The target is a 3'-5' exonuclease from Pseudomonadota.

Target sequence: MALLIIDLENTCMPEHERPADYHGQIIEIGAAWVTPNGEVLERFETFVQAENPVTEFCNELLGITQADVDGGLTFPEAMKALAEFAARHPDKTWASWGNADLNSLNHDCAHHGLESPLKNWEHRNLKKEWAKARRIKRVGMKKALEIAGIELEGPHHRALADVLNIAKLYADEERRNTPNAVPGCVTSLSIP

Starting minibinder sequence: QTAEEEDENEDETKILDKFTYRVDENAGDPERHRRFREYLEELVERNPRFRKDPQYQEYKRKYG

Predicted structure:
């Protein structure tokens, strides 16, 4: 079974400058189809045009420029591209690190008068699942990597890079959940 | 903290995670470090429930 892992990046601004009706808009999509053993089958990334400006603050936080966003797909085009990417595998389960990406996707689709391409899919909150398995409070992706002893790779807060790091956490957790698997038993000795 | 309360906070914790990362990443750049700390503290002032978040608590232990 393959899993569609998605990360989204949104426009942002400092709290003291943020209008009451401000909503961050999607400006980057990263996605990958991933197996339980961590194999990345397909990957997808795009910048997405937004109505909100990409401020200097947003650029500092995300590493995304106005030029990146202006060169991206329109939101309807991005949803079509995401739908086409999602259709590459028959599985109907997608995941993200937390619920923020589900909420952003639904909000921006509604804003544009579109149905989400993932509307009828099962969504998995890997942040919640990962924390529950360890009986700890939920933590961000980078902290989870540190706890698991997995190296953060690539530019953090960029969508596809974050997806690929989430995929490593997913695969590590699937290995932990493999009941009674004998890990490469070429050595007969263990010390409890 | 209840499961419902944790679910309600998740949209906002993604941005909290980004700020705590940038604060750490910029520990060697006093001006950027101070700016990101100020942004993070403003976020928490407006969302007091973040004071219990493990990444915010670690940030406070690390930098005061």
């Amino acid at each position: 079974m393959a899993l569609l892992i998605i990360d989204l990046e949104n426009t942002c601004m400092p709290e003291h400058e943020r209008p009451a009706d401000y909503h961050g808009q999607i400006i980057e999509i990263g996605a990958a189809w991933v197996t339980p053993n961590g194999e990345v089958l397909e990957r997808f990334e795009t910048f997405v045009q937004a109505e909100n400006p990409v401020t200097e603050f947003c650029n500092e936080l995300l590493g995304i420029t106005q030029a990146d966003v202006d060169g991206g797909l329109t939101f309807p085009e991005a949803m079509k591209a995401l739908a086409e990417f999602a259709a590459r595998h028959p599985d109907k389960t997608w995941a993200s690190w937390g619920n923020a990406d589900l909420n952003s996707l639904n909000h921006d689709c509604a804003h544009h008068g579109l149905e989400s391409p993932l509307k009828n899919w099962e969504h998995r909150n890997l942040k919640k699942e990962w924390a529950k398995a360890r009986r700890i409070k939920r933590v961000g992706m980078k902290k989870a990597l540190e706890i698991a002893g997995i190296e953060l790779e690539g530019p953090h807060h960029r969508a596809l890079a974050d997806v690929l790091n989430i995929a490593k956490l997913y695969a590590d957790e699937e290995r932990r959940n493999t009941p009674n698997a004998v890990p490469g038993c070429v050595t007969s000795l263990s010390i409890p | 903290q209840t499961a419902e309360e944790e679910d309600e906070n998740e949209d906002e914790t993604k941005i909290l995670d980004k700020f705590t990362y940038r604060v750490d990443e910029n520990a060697g750049d006093p001006e950027r470090h101070r700016r990101f700390r100020e942004y993070l503290e403003e976020l928490v002032e407006r969302n007091p429930r973040f004071r219990k978040d493990p990444q915010y608590q670690e940030y406070k232990r690390k930098y005061g």

All structures and binding effects here are model predictions, and none is an experimental finding.

The first mutant, Glu10Met/Lys18Leu/Glu42Lys, has severely compromised predicted affinity compared with the starting design. The binder's Glu10 forms a salt bridge with the target's Arg138 and hydrogen bonds with its Asn99 and Asn125, while Met10 finds no lasting partner. Leu18 keeps some packing but loses the salt bridge to target Glu9, and Lys42 gives up hydrogen bonding to target His16. Any of these polar losses could contribute, and the starting design remains the current lead.

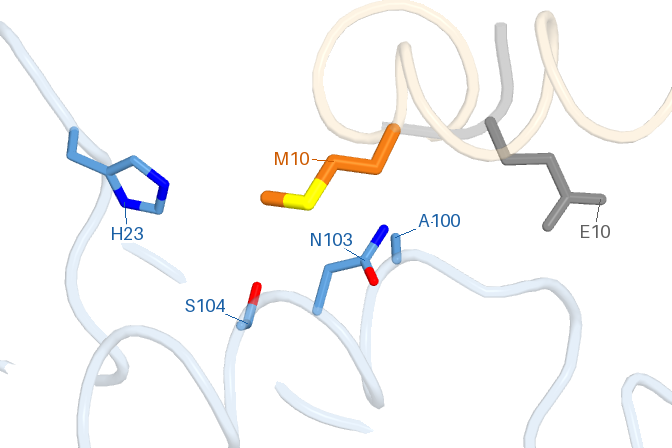
Glu10Met near target His23, Ala100 and Asn103, with the old binder overlaid on the new pose, the old side chain gray, the new one orange and target residues blue. Dashes in these pictures mark polar contacts in a single prediction; some don't hold up in repeat predictions, and the text doesn't count them.

Under Asp7Glu/Asp11Tyr/Gln55Leu, interaction with the target is predicted to be disfavoured. Binder position 7 trades salt bridges with target Lys128 and Arg138 for packing against target Asn103. Tyr11 loses the hydrogen bond to that same asparagine, and Leu55 loses the one to the backbone of target Gly140. Both only graze the surface, which probably offers little in return.

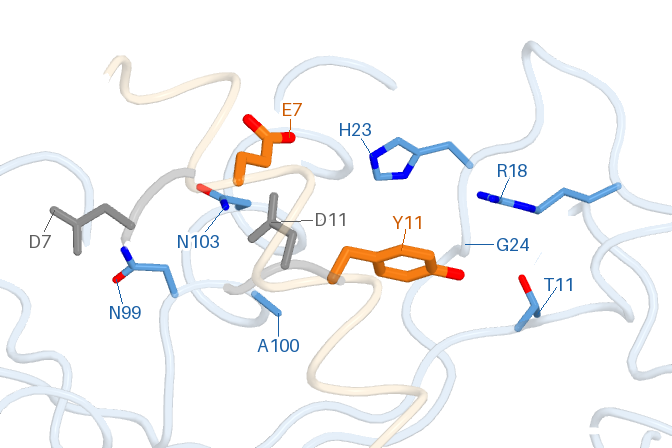
Asp11Tyr and Asp7Glu among target Arg18, Gly24, Asn99 and Asn103.

The binder with Asp7Ala is modelled as a comparable hit to the current lead, which stays in place. Alanine cannot make the aspartate's salt bridges to target Lys128 and Arg138, so these apparently add little. Charge pairs can be worth less than they look, because water already solvates both partners well.

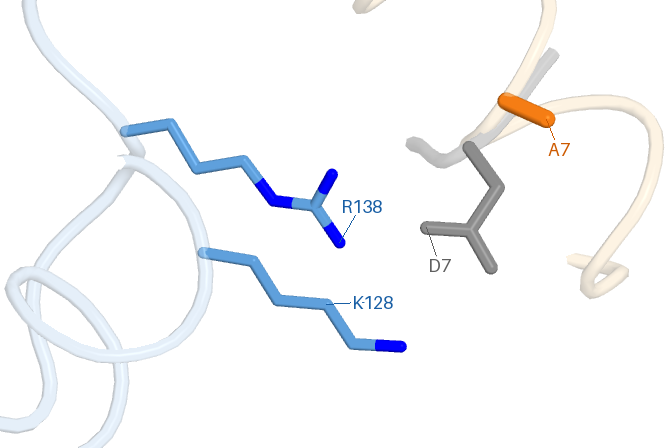
Asp7Ala beside target Lys128 and Arg138.

Ala3Lys/Asp7Gly/Tyr39Ile versus the current lead gives the lead a large advantage in predicted binding. Neither Lys3 nor Gly7 holds on to the target, and glycine may destabilize the binder's first helix. On its second helix, Tyr39 lies against target Pro14 and Phe57, whereas the shorter isoleucine reaches only Phe57. The binder's Phe36 also slips off target Leu61, so thinner hydrophobic packing is another plausible cause.

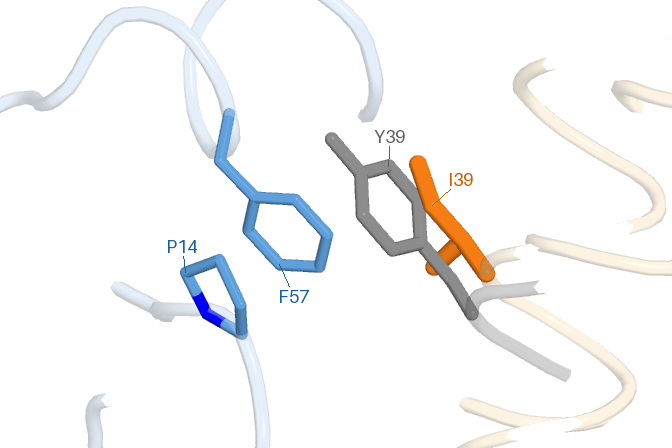
Tyr39Ile with target Pro14 and Phe57.

The complex with Asp11Glu/Tyr21Asp/Gln55Glu is predicted to be tighter than with the current lead. Asp21 gives up the tyrosine's packing against target His157 but hydrogen bonds to target His156 and puts a negative charge beside target Lys142, which gains a salt bridge from the binder's Glu25. Glu11 and Glu55 keep their predecessors' hydrogen bonds and add packing against target Ala100 and Lys143, respectively. Extra acid near these lysines may help, though no single mutation can take the credit. This mutant becomes the current lead.

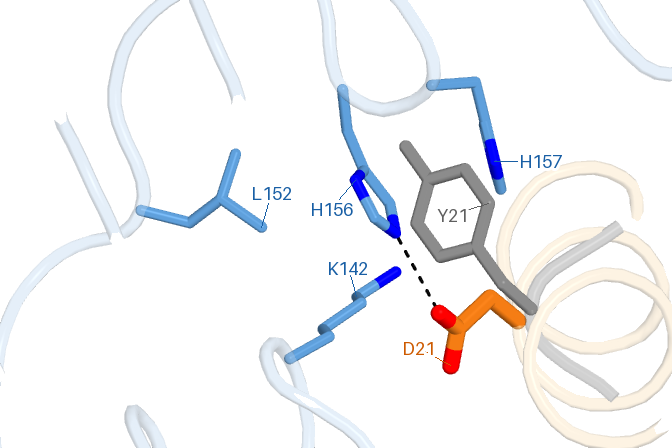
Tyr21Asp with target Lys142, His156 and His157.

With Asp21Trp/Tyr39Thr/Pro54Trp applied, binding is expected to be greatly reduced. Trp21 still touches target Lys142 but loses the hydrogen bond to target His156, and the binder's Glu25 loses its salt bridge. Thr39 keeps target Phe57 while giving up contact with target Pro14 and a hydrogen bond to target Glu60. Trp54 rests against target Lys143, whereas the proline meets target Lys137. The damage seems to be spread over several patches.

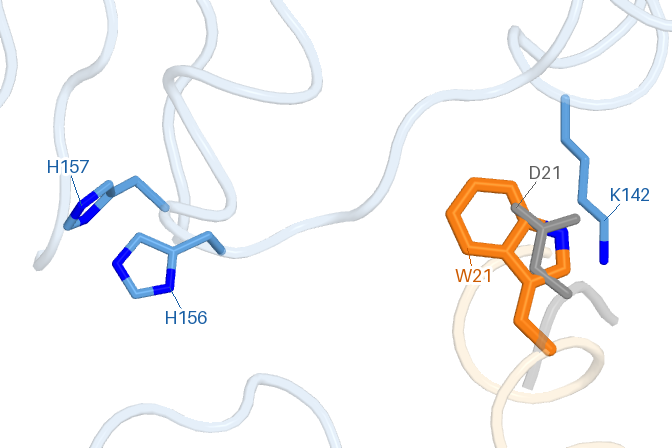
Asp21Trp beside target Lys142, His156 and His157.

For Lys18Val/Asp21Tyr/Arg22Ser, predicted affinity is badly compromised. Val18 touches target Leu61 and His157 but has no charge to offer target Glu9. Ser22 appears too short to replace the arginine, which packs against the same leucine and histidine and hydrogen bonds to the leucine's backbone. Tyr21 recovers its original packing at the cost of the hydrogen bond to target His156.

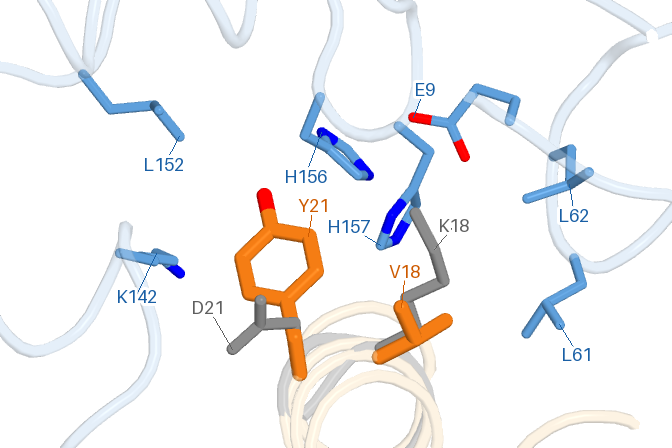
Asp21Tyr and Lys18Val with target Glu9, Leu61, Lys142, His156 and His157.

In the Glu10Asp/Lys18Trp/Arg32Lys mutant, the modelled interaction is disfavoured. Asp10 retains the links to target Asn99 and Arg138, and binder position 32 has little contact either way. Suspicion therefore falls on Trp18, which keeps only target Leu61 and loses the lysine's salt bridge to target Glu9, although this mutation is not tested alone.

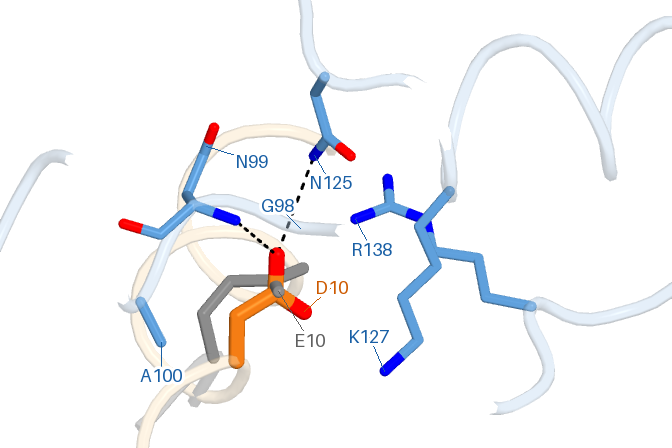
Glu10Asp with target Gly98, Asn99, Asn125 and Arg138.

Asp7Ala, now made in the current lead, gives a predicted hit of similar strength and is not kept. Here the binder's Asp7 only brushes target Asn99, Lys128 and Arg138, and alanine merely skims target Asn103, so there seems little to lose or gain.

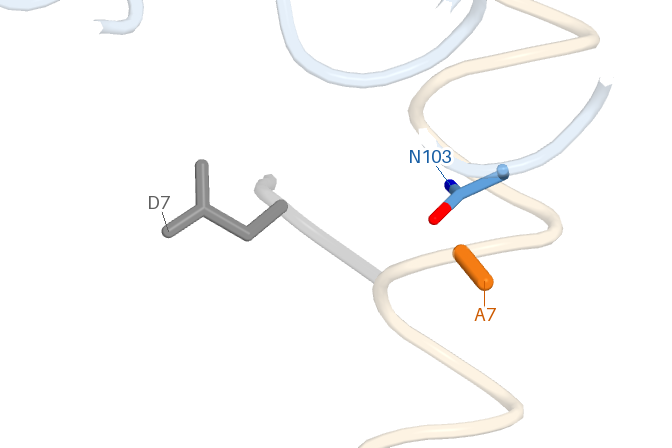
Asp7Ala near target Asn103, with the old binder overlaid on the new pose.

Setting Glu25His against the current lead, the advantage in computed binding goes to the lead. The binder's Glu25 forms a salt bridge with target Lys142 and a hydrogen bond with target His157, and the mostly neutral histidine sustains neither. The binder's Asp21 takes over the pairing with Lys142 but loses its hydrogen bond to target His156. As a single mutation, this is good evidence that the glutamate matters in the model.

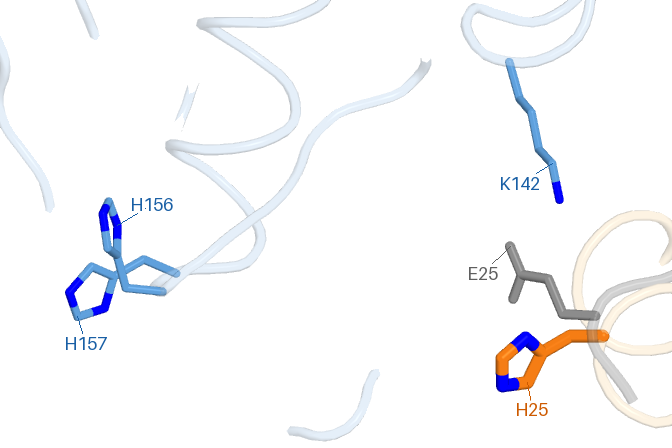
Glu25His with target Lys142, His156 and His157.

The binder bearing Phe19Leu is expected to form a tighter complex than the current lead, and takes its place. Both side chains sit against target Phe57 and Leu61, so the contacts do not explain the gain. Leucine may fit this hydrophobic patch more comfortably, or its greater preference for helices may steady the binder.

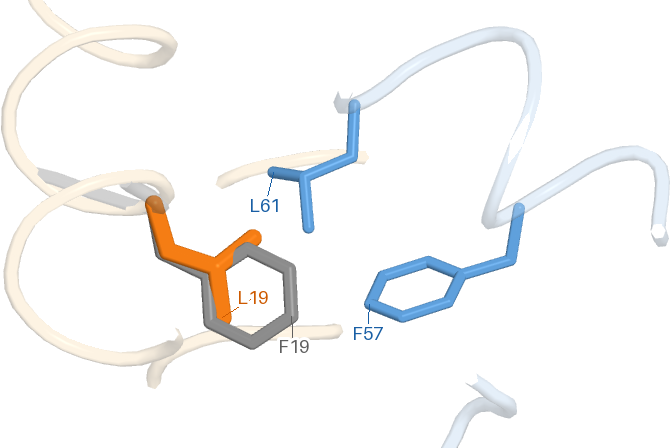
Phe19Leu beside target Phe57 and Leu61.

With Asp7Ala applied to this new lead, predicted binding is maintained. A hydrogen bond to target Asn99 gives way to packing against target Asn103, apparently a roughly even exchange. The current lead keeps its aspartate.

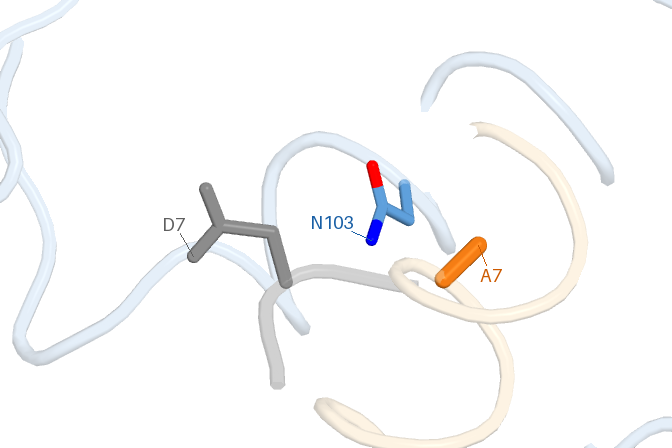
Asp7Ala and target Asn103, with the old binder superimposed on the new pose.

For Asp7Ala/Glu12Leu/Glu55Gln, predicted affinity is improved, and this mutant becomes the current lead. The binder's Glu12 has no stable partner, whereas Leu12 lies against target Arg18, which also gains a salt bridge from the binder's Glu8. Arginine suits this arrangement, having a nonpolar stem and a charged tip. Ala7 touches target Asn103, Gln55 keeps the hydrogen bond to target Gly140, and the binder's Glu10 loses its salt bridge to target Arg138. Since Asp7Ala alone is neutral, the gain probably involves the other mutations.

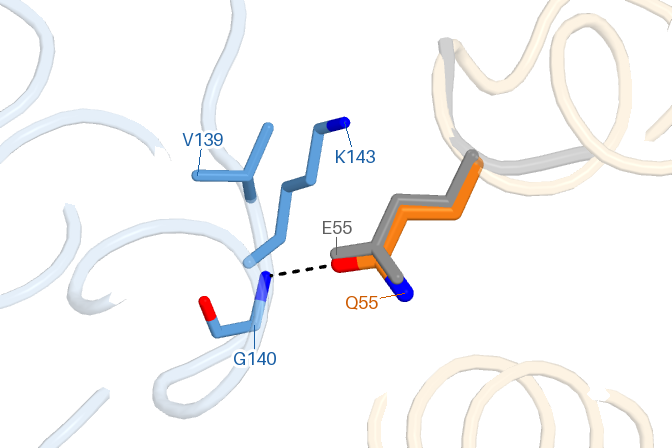
Glu55Gln with target Val139, Gly140 and Lys143.

Under Leu19Gln/Phe36Pro/Arg46Phe, interaction with the target is expected to be disfavoured. Polar Gln19 hardly engages target Phe57 and Leu61. Pro36 loses the phenylalanine's packing against target Glu60 and Leu61 and may distort the binder's second helix. Phe46 meets target Glu15 and His16 as the arginine does, so the losses around Leu61 are the likelier explanation.

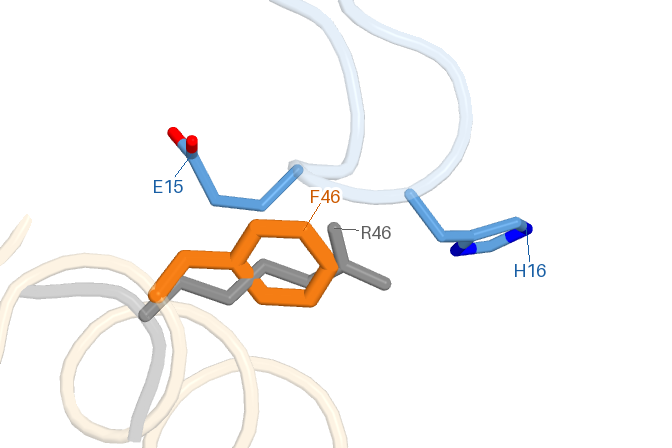
Arg46Phe beside target Glu15 and His16.

The binder with Ala7Glu/Glu11Ala/Glu58Asp is predicted to be about as strong a hit as the current lead, and is not carried forward. Glu7 still touches target Asn103, and Asp58 preserves the salt bridge to target Lys143. Ala11 drops a hydrogen bond to the backbone of target Gly24, a loss perhaps offset by new packing of the binder's Ile15 and Pro54 against target Leu61 and Val139, respectively.

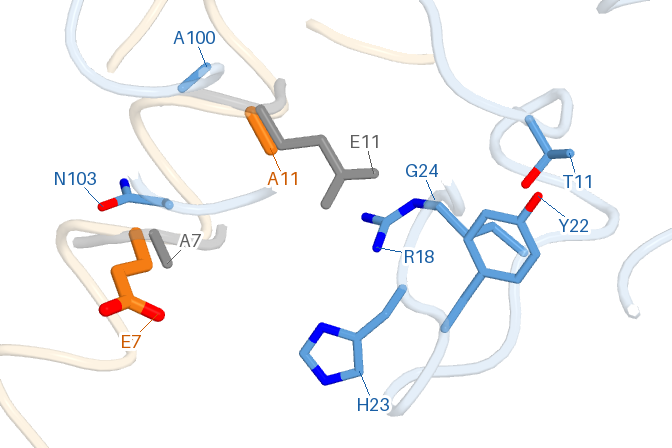
Glu11Ala and Ala7Glu among target Arg18, Gly24, Ala100 and Asn103.

The best design overall carries Asp7Ala/Asp11Glu/Glu12Leu/Phe19Leu/Tyr21Asp, with position 55 back at glutamine, and is predicted to bind far better than the starting design.

Final sequence: QTAEEEAENEELTKILDKLTDRVDENAGDPERHRRFREYLEELVERNPRFRKDPQYQEYKRKYG

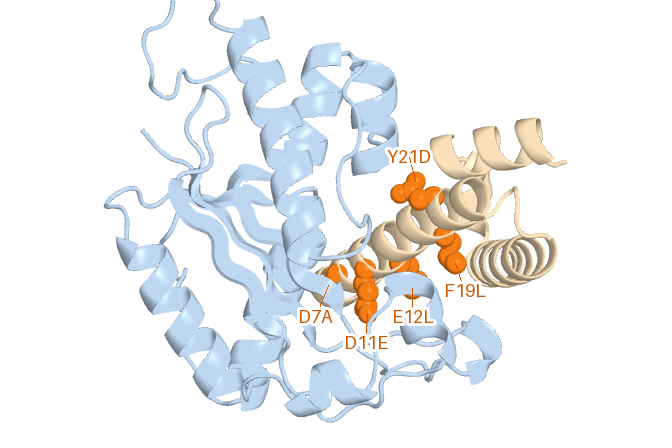
The whole final complex, with the target pale blue, the binder pale orange and side chains that differ from the start as orange spheres.

The predictions favour a binder whose first helix matches the target's charges patch by patch. Binder Lys14 pairs with target Asp7 and Asp101, and binder Lys18 with target Glu9. Acids at binder positions 17, 21 and 25 face the target's Lys127, Lys142, His156 and His157. Of these binder residues, Glu25 has the most direct support, while Lys14 and Asp17 are never varied.

Around target Pro14, Phe57 and Leu61, the models favour nonpolar packing: leucine over phenylalanine at binder position 19, with aromatic residues retained at 36 and 39 and a long arginine at 22. Leucine at 12 appears to suit target Arg18, and glutamates at 10 and 42 supply hydrogen bonds to the target's backbone. Binder position 7 tolerates alanine and seems not to need a charge.

The changes to avoid are hydrophobic replacements for binder Lys18, smaller side chains at 22 or 39, histidine at 25, and glycine or proline within the helices. Apart from Glu25His, each appears only alongside other mutations, so its share of the predicted loss remains an inference.